The starting design is a 74-residue helical minibinder that lays its first two helices, and the loop between them, against a largely helical face of its target, a DNA primase/polymerase bifunctional N-terminal domain-containing protein from Streptomyces. All structures and outcomes here come from computational prediction of the interface, not from measurement.

Target sequence: MTDMNEPWTAPPGDGTAVVPIGDVWDVVEAPAETAAWVRQLRRVEAPAIVDPRQGRAWWLIPRGSANPTAWLWHQLQPTVVVRTSGSLIVPHAARSDGLRWVKPHPWGGTYLAQPERLAAVLTLLRSATAARRASVSPFYARGDTDAGPG

Starting binder: PLWVAILQRLAVDYPGMSGRNFRLLLDLLGEMVPEEDQPEFDAARAEAEAAWAHNSAAARRRRSRSSRRSRRRR

The two are predicted to dock like this:
């Protein structure tokens, strides 16, 4: 038994279902590209739902576990959005094309992400993007960065 | 290098983050640092942790005077 009572799992099969957000789990939504980086870092144990056509991705988190107005989650906007209502199209577990679950390697079968860990990984990715932009000098000025001797 | 800039930003931009989450960020970053840079990263990490701890303590002192903590939930 986990501290979350009972684990949620995707239904078997290769279809999809429209499922309400906020009954069992809430949702963290991000670009598919962000989810690809999250998977590559291998630090989030839950899969993401990825829709390659929309370029979007979603993780499921325990209901009520992420306050979208709290500083940790708010600072990730607009790129990353916590959703606590509405509905989500959820692929079944065996769906292998289009909208589907993209699983971490290795995967232990847990569908819901730990929200603090997910937020930390997303924050690192945000900071990396910001640092990369800051480290690129505008070259149009002078030609120089005269980086010579340093 | 890019990891230096990231580490410096982490030290100052997140004083409200829990210590557990901050260390998780540093662990994640360290796994991206090239092997040849690991000794330099370890030293810089220690400095960043100290700066973060100082900034977090200062932020807590300001919040204590403002009395904003207890609203997290009831």
């Amino acid at each position: 038994m986990t501290d979350m009572n009972e684990p949620w799992t995707a239904p078997p099969g290769d279809g999809t279902a429209v499922v309400p957000i906020g009954d069992v789990w809430d949702v963290v939504e991000a670009p598919a590209e962000t989810a690809a980086w999250v998977r590559q870092l291998r630090r989030v144990e839950a899969p993401a739902i990825v829709d390659p056509r929309q370029g979007r991705a979603w993780w499921l988190i325990p209901r009520g576990s992420a306050n979208p107005t709290a500083w940790l989650w708010h600072q990730l906007q607009p790129t990353v959005v916590v959703r606590t209502s509405g509905s989500l199209i959820v692929p079944h577990a065996a769906r292998s094309d289009g909208l589907r679950w993209v699983k971490p390697h290795p995967w232990g079968g847990t569908y819901l992400a730990q929200p603090e860990r997910l937020a930390a990984v997303l924050t690192l990715l945000r900071s990396a993007t910001a640092a990369r932009r800051a480290s690129v000098s505008p070259f149009y000025a002078r030609g120089d960065t005269d980086a010579g001797p340093g | 290098p890019l990891w230096v800039a990231i580490l410096q930003r982490l030290a100052v931009d997140y004083p409200g983050m829990s210590g557990r989450n901050f260390r998780l960020l540093l662990d994640l970053l360290g796994e991206m640092v090239p092997e040849e840079d690991q000794p330099e990263f370890d030293a810089a990490r220690a400095e960043a942790e100290a700066a973060w701890a100082h900034n977090s303590a200062a932020a807590r002192r300001r919040r204590s005077r403002s009395s904003r903590r207890s609203r997290r939930r009831r």

On the binder's first helix, L2, I6, R9 and L10 rest against target R132, A128, A130/A131 and L124, respectively. Binder Y14, in the loop, lies against target W71 and T123 and hydrogen-bonds to S127. On the second helix, binder L24, L25 and L28 together cover target A120, T123, L124 and R43, while binder M32 meets target L41. Salt bridges join binder R20 to target E116 and binder E31 to target R43.

Every change is made in the binder, and each variant is built on and compared with the incumbent, the best design so far.

The first variant combines I6V, L25F and E31D, and predicted affinity is greatly reduced. The binder can no longer be placed reliably, so the new contacts are unknown. The changes shorten the side chains facing target A128 and R43 and put a ring against target A120, T123 and L124. Any of them could be responsible.

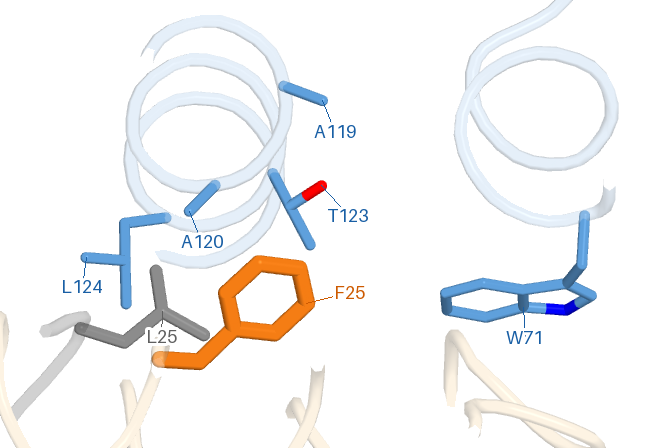
L25F beside target A120, T123 and L124, with the old side chain gray, the new one orange and target residues blue. Each close-up shows one of several predicted models, with close polar atoms joined by dashes; the text counts only contacts that most of the models share.

With E49M, on the third helix, the interface is predicted to bind about the same. Neither glutamate nor methionine makes steady contact with the target, which probably explains the indifference. Binder L2 loses its contact with target R132, at no evident cost.

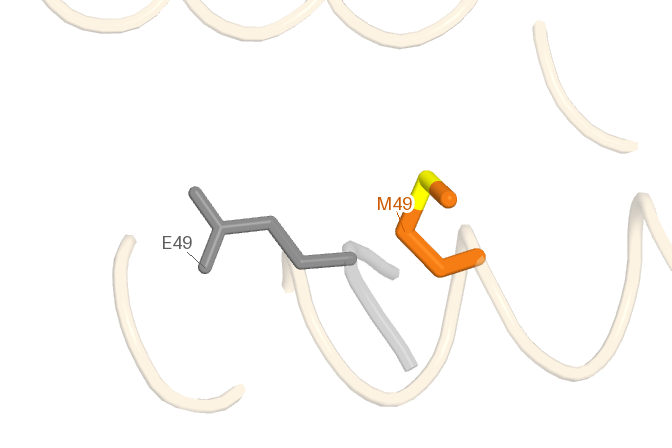
E49M, with no target residue close enough to be drawn.

Together, I6A, R9L and L25F make the binder much less sticky in the model, and its position becomes uncertain. Alanine offers target A128 less surface than isoleucine, leucine removes the long charged side chain beside target A130 and A131, and phenylalanine again adds bulk at position 25. Their effects cannot be separated here.

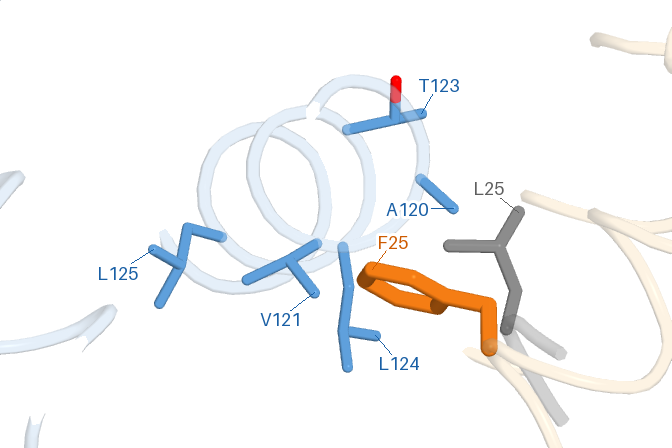
L25F near target A120, T123 and L124, with the variant laid onto the earlier pose.

The L29V variant is predicted to underperform the incumbent. Binder L29, on the second helix, only grazes target L124, yet with valine no dependable arrangement emerges. So light a contact hardly explains the loss, though valine's shorter reach and weaker preference for helices may contribute.

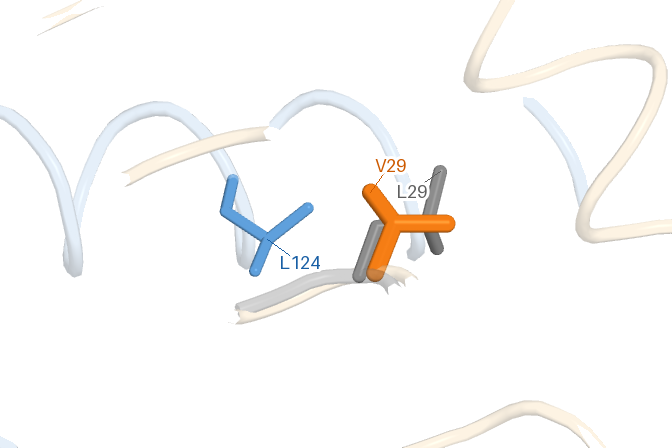
L29V beside target L124.

After N21S, L24R and L25K, computed affinity falls sharply, and the binding geometry is unresolved. Binder N21 only brushes target L72 and E116, but the leucines cover target A120 and its neighbors. Putting positive charges on that mostly nonpolar surface is a plausible cause, although neither is tested alone.

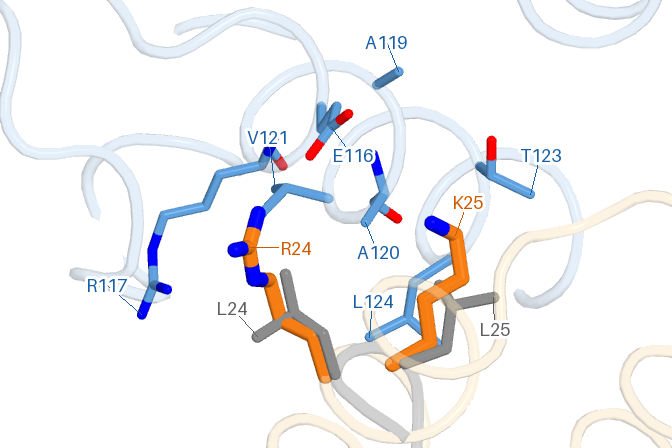
L25K and L24R near target A120, T123 and L124, with the variant laid onto the earlier pose.

For the variant with D13K, Y14E and E31K, the interface is predicted to bind far worse, with no trustworthy placement. Position 13 reverses its charge near target W71, position 14 loses the ring that meets target W71 and T123, and position 31 turns from a salt-bridge partner of target R43 into a like charge. Each could do harm.

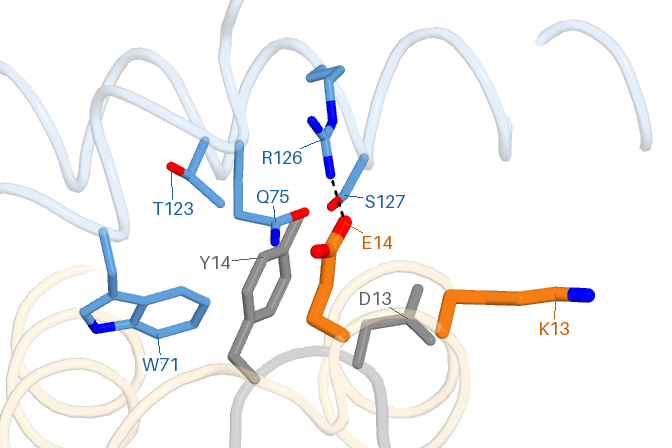
Y14E and D13K near target W71, T123 and S127.

Combining L29I, E31R and M32Y leaves the modelled binder much less sticky and without a settled position. Arginine could repel target R43, tyrosine is bulkier and stiffer than the methionine against target L41, and isoleucine alters the shape near target L124. The blame cannot be divided among them.

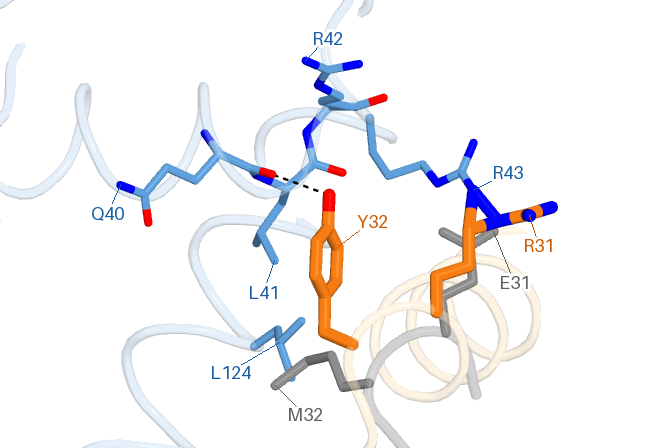
M32Y and E31R near target L41 and R43.

On its own, L25F is predicted to underperform the incumbent. Leucine fits against target A120, T123 and L124, whereas phenylalanine gives no reliable complex, suggesting that the ring is too large. The loss is smaller than in either combination containing L25F, so the accompanying changes probably add to it there.

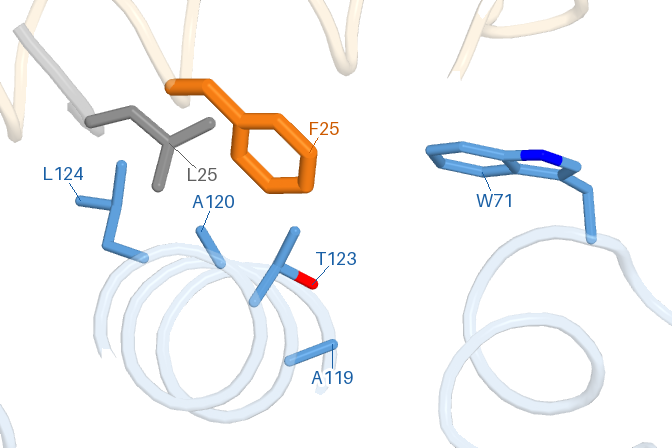
L25F beside target A120, T123 and L124.

Predicted affinity after L10R is greatly reduced. Binder L10 makes a leucine-to-leucine contact with target L124, and with arginine the model cannot settle on a binding mode. Burying a charge against that hydrophobic side chain is likely to be costly.

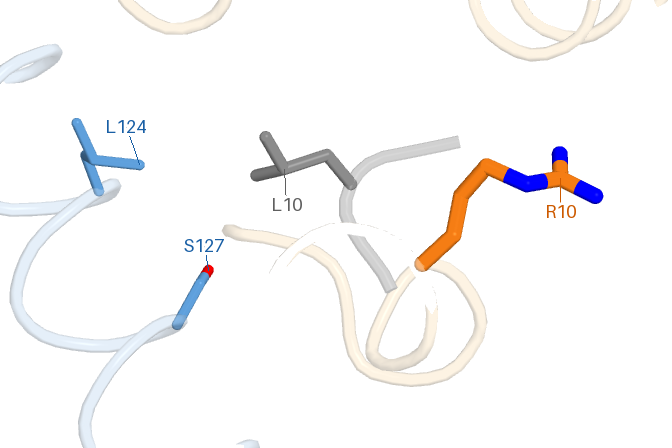
L10R near target L124 and S127, with the variant laid onto the earlier pose.

With L24W, the interface is computed to bind much as before. Leucine rests on target A120, while tryptophan leans against target E116 instead. Position 24 apparently has room for a large ring, trading one contact for another, so the change is not kept.

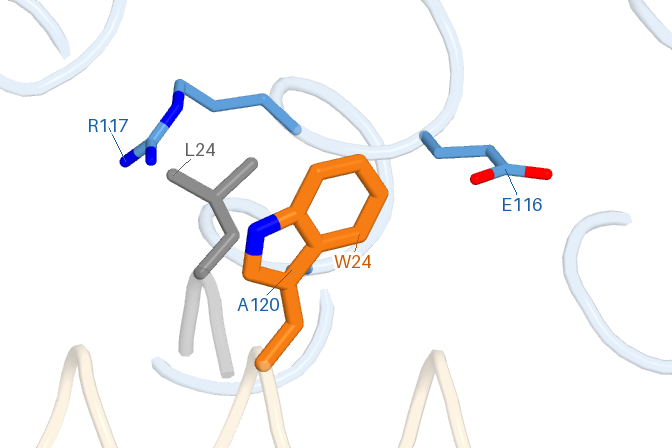
L24W near target E116, R117 and A120.

L10Q makes the binder less sticky in the prediction, and its placement is again doubtful. Glutamine is polar but uncharged, and it costs less than arginine does. Both results fit a preference for a nonpolar side chain facing target L124.

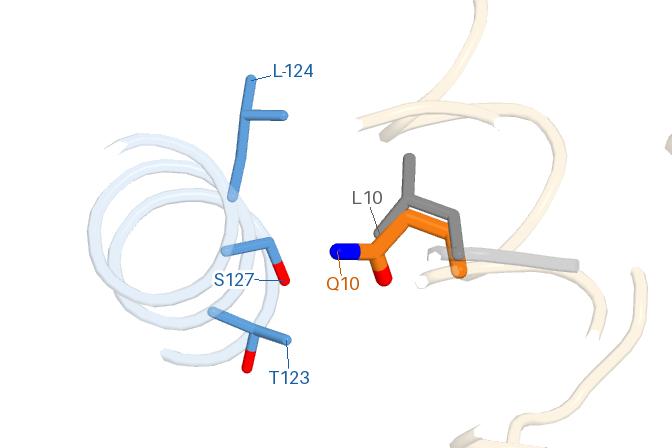
L10Q near target T123, L124 and S127, with the variant laid onto the earlier pose.

The L25T variant is predicted to outperform the incumbent by a wide margin. Threonine keeps the contact with target L124 but gives up A120 and T123, and binder L10 gains a contact with target S127. A smaller side chain may let the helices seat more comfortably, which would also fit the loss with phenylalanine. This variant becomes the incumbent.

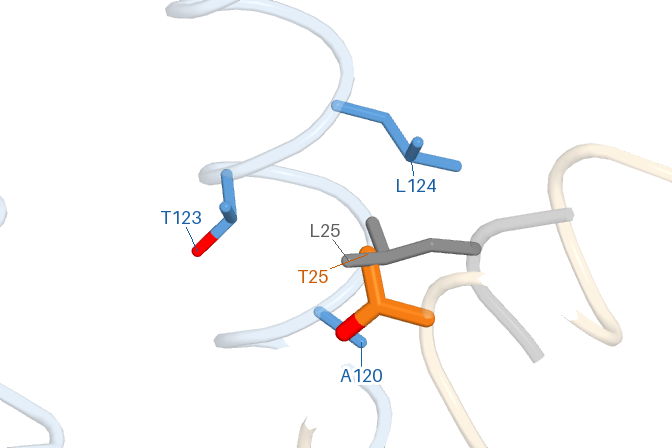
L25T beside target A120, T123 and L124.

After A5I, L28Y and L29V, expected affinity drops steeply, and the binder has no well-defined position. In the incumbent, binder A5 barely reaches target A131, binder L28 lies against target R43 and A120, and binder L29 now rests on target L124. Tyrosine may crowd its site, but L29V already carries a predicted penalty in the starting design, so the cause is unclear.

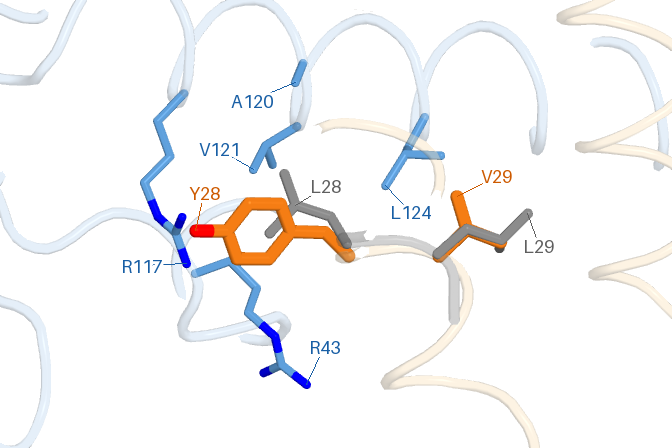
L28Y and L29V near target R43, A120 and L124, with the variant laid onto the earlier pose.

For T25H, the interface is predicted to bind far worse. Histidine touches target A120 and T123 but loses L124, while binder L10 parts from target S127 and binder Y14 from target W71. A ring at position 25 seems to disturb the seating of the wider interface, again pointing to limited room.

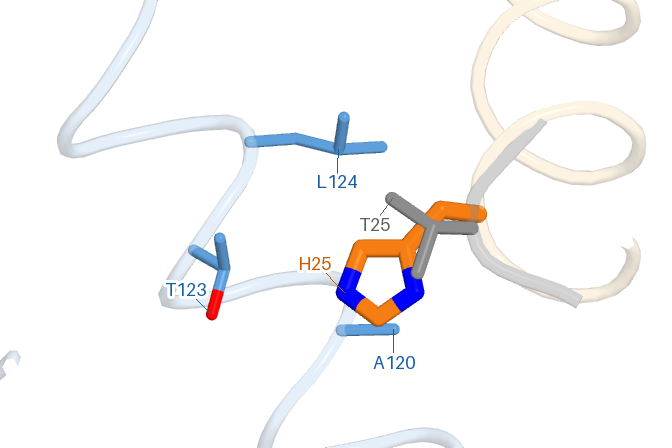
T25H near target A120, T123 and L124, with the old binder laid onto the new pose.

A5K, Y14E and L29Q together leave the binder much less sticky by computation, with no credible docking. In the incumbent, binder Y14 contacts target W71, Q75 and T123 and hydrogen-bonds to R126 and S127, a role glutamate is unlikely to fill. However, glutamine also adds polarity against target L124, and lysine adds charge near target A131, so Y14E is only a suspect.

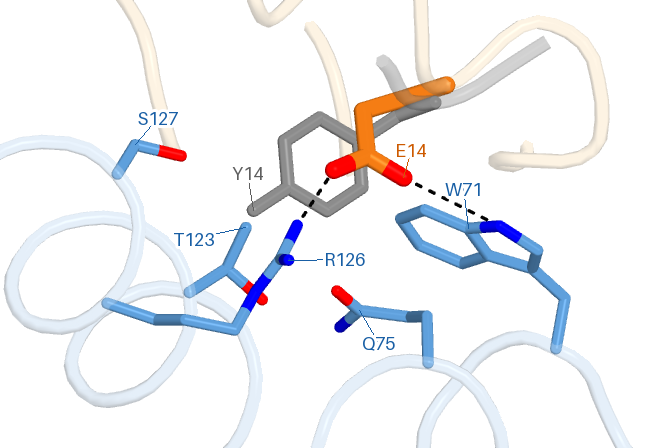
Y14E near target W71, Q75, T123, R126 and S127.

The variant with V4I, A5L and G16R is predicted to outperform the incumbent. Position 4 still has no steady contact, and position 5 still only skims target A131. In the loop, arginine lies against target W71, which glycine hardly reached, while binder Y14 lets go of that tryptophan. Arginine pairs well with aromatic rings, making G16R a likely but unproven contributor. All three changes carry forward.

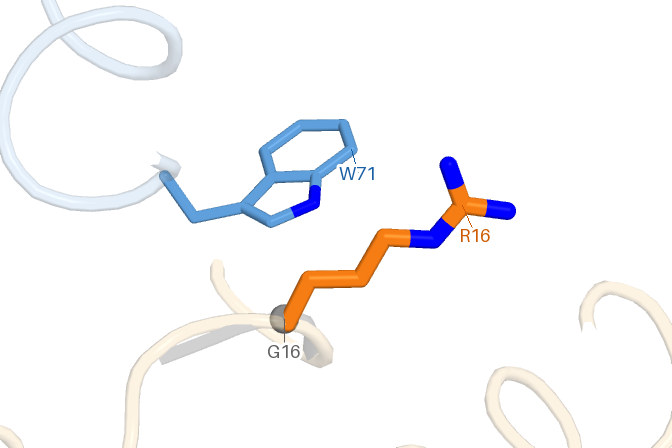
G16R beside target W71.

Predicted affinity after I6W, R9I and L28D is greatly reduced, and the arrangement of the complex is uncertain. Tryptophan may be too bulky where binder I6 meets target S127 and A128, and isoleucine lacks the reach of binder R9 along target A130 and A131. Aspartate could in principle pair with target R43, but it removes the leucine that also covers target A120.

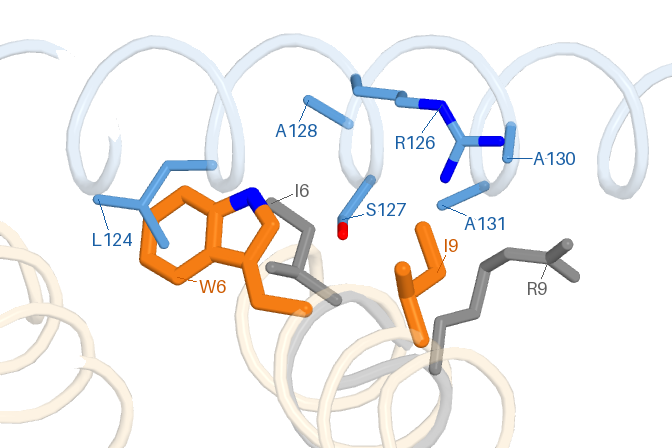
I6W and R9I near target S127, A128, A130 and A131, with the variant laid onto the earlier pose.

With E31I, M32R and R63Q, the modelled interface binds far worse and cannot be located with confidence. Binder R63 has no steady target contact, so suspicion falls on the other changes. Isoleucine cannot form the salt bridge to target R43, and arginine brings a positive charge to where methionine touches target L41 and R43.

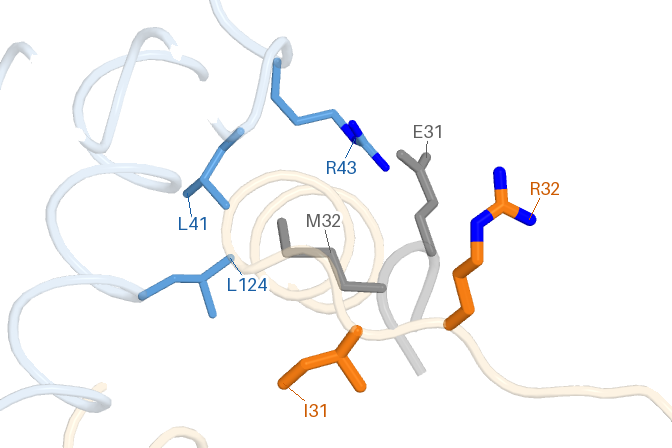
M32R and E31I near target L41 and R43, with the variant laid onto the earlier pose.

N21M, L28I and H54R make the binder stickier in the prediction. Where asparagine only brushes the target, methionine settles against target T69, E116 and A120. Isoleucine keeps target R43 and exchanges A120 for R117, V121 and L124, while position 54 remains without steady contact. Binder Y14 and M17 also gain target L72, and binder D13 gains a backbone hydrogen bond to target Q75. Fuller nonpolar packing probably explains the gain, though no change is isolated, and all three are kept.

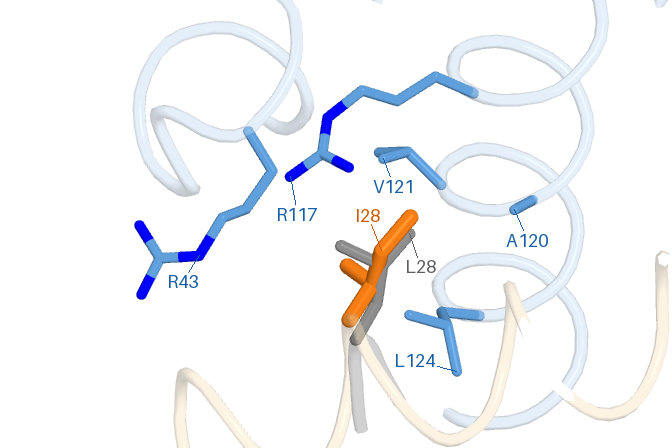
L28I beside target R43, R117, A120, V121 and L124.

This variant is the best overall. It carries V4I, A5L, G16R, N21M, L25T, L28I and H54R, has a confidently modelled interface, and is predicted to bind far better than the starting design.

Final binder: PLWILILQRLAVDYPRMSGRMFRLTLDILGEMVPEEDQPEFDAARAEAEAAWARNSAAARRRRSRSSRRSRRRR

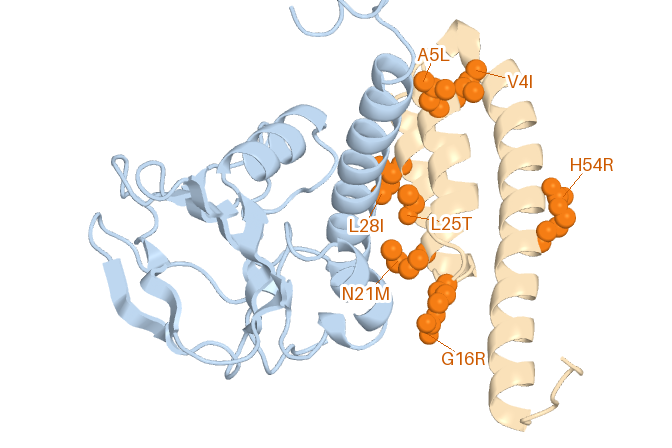
The final complex, with the target pale blue, the binder pale orange and side chains that differ from the start as orange spheres.

For this target, the predictions favor a closely fitted, mostly nonpolar surface along the helix bearing target A120, L124 and S127. The clearest preferences are for a small side chain, threonine, at binder position 25, and for leucine at binder positions 10 and 29. With less direct evidence, they favor binder I6 against target S127 and A128, and binder M21 and I28 around target A120 and V121. Binder position 24 accepts leucine or tryptophan.

Around that core, the best model uses aromatic binder Y14 against target L72, Q75, T123 and R126, binder R16 against target W71, and binder M32 against target L41. Charges pair at the edges, binder R20 with target E116 and binder E31 with target R43 and R117. The predictions argue against rings at binder position 25, polar or charged residues at 10, and valine at 29. From combined changes only, they also discourage giving up the tyrosine at 14 or the glutamate at 31.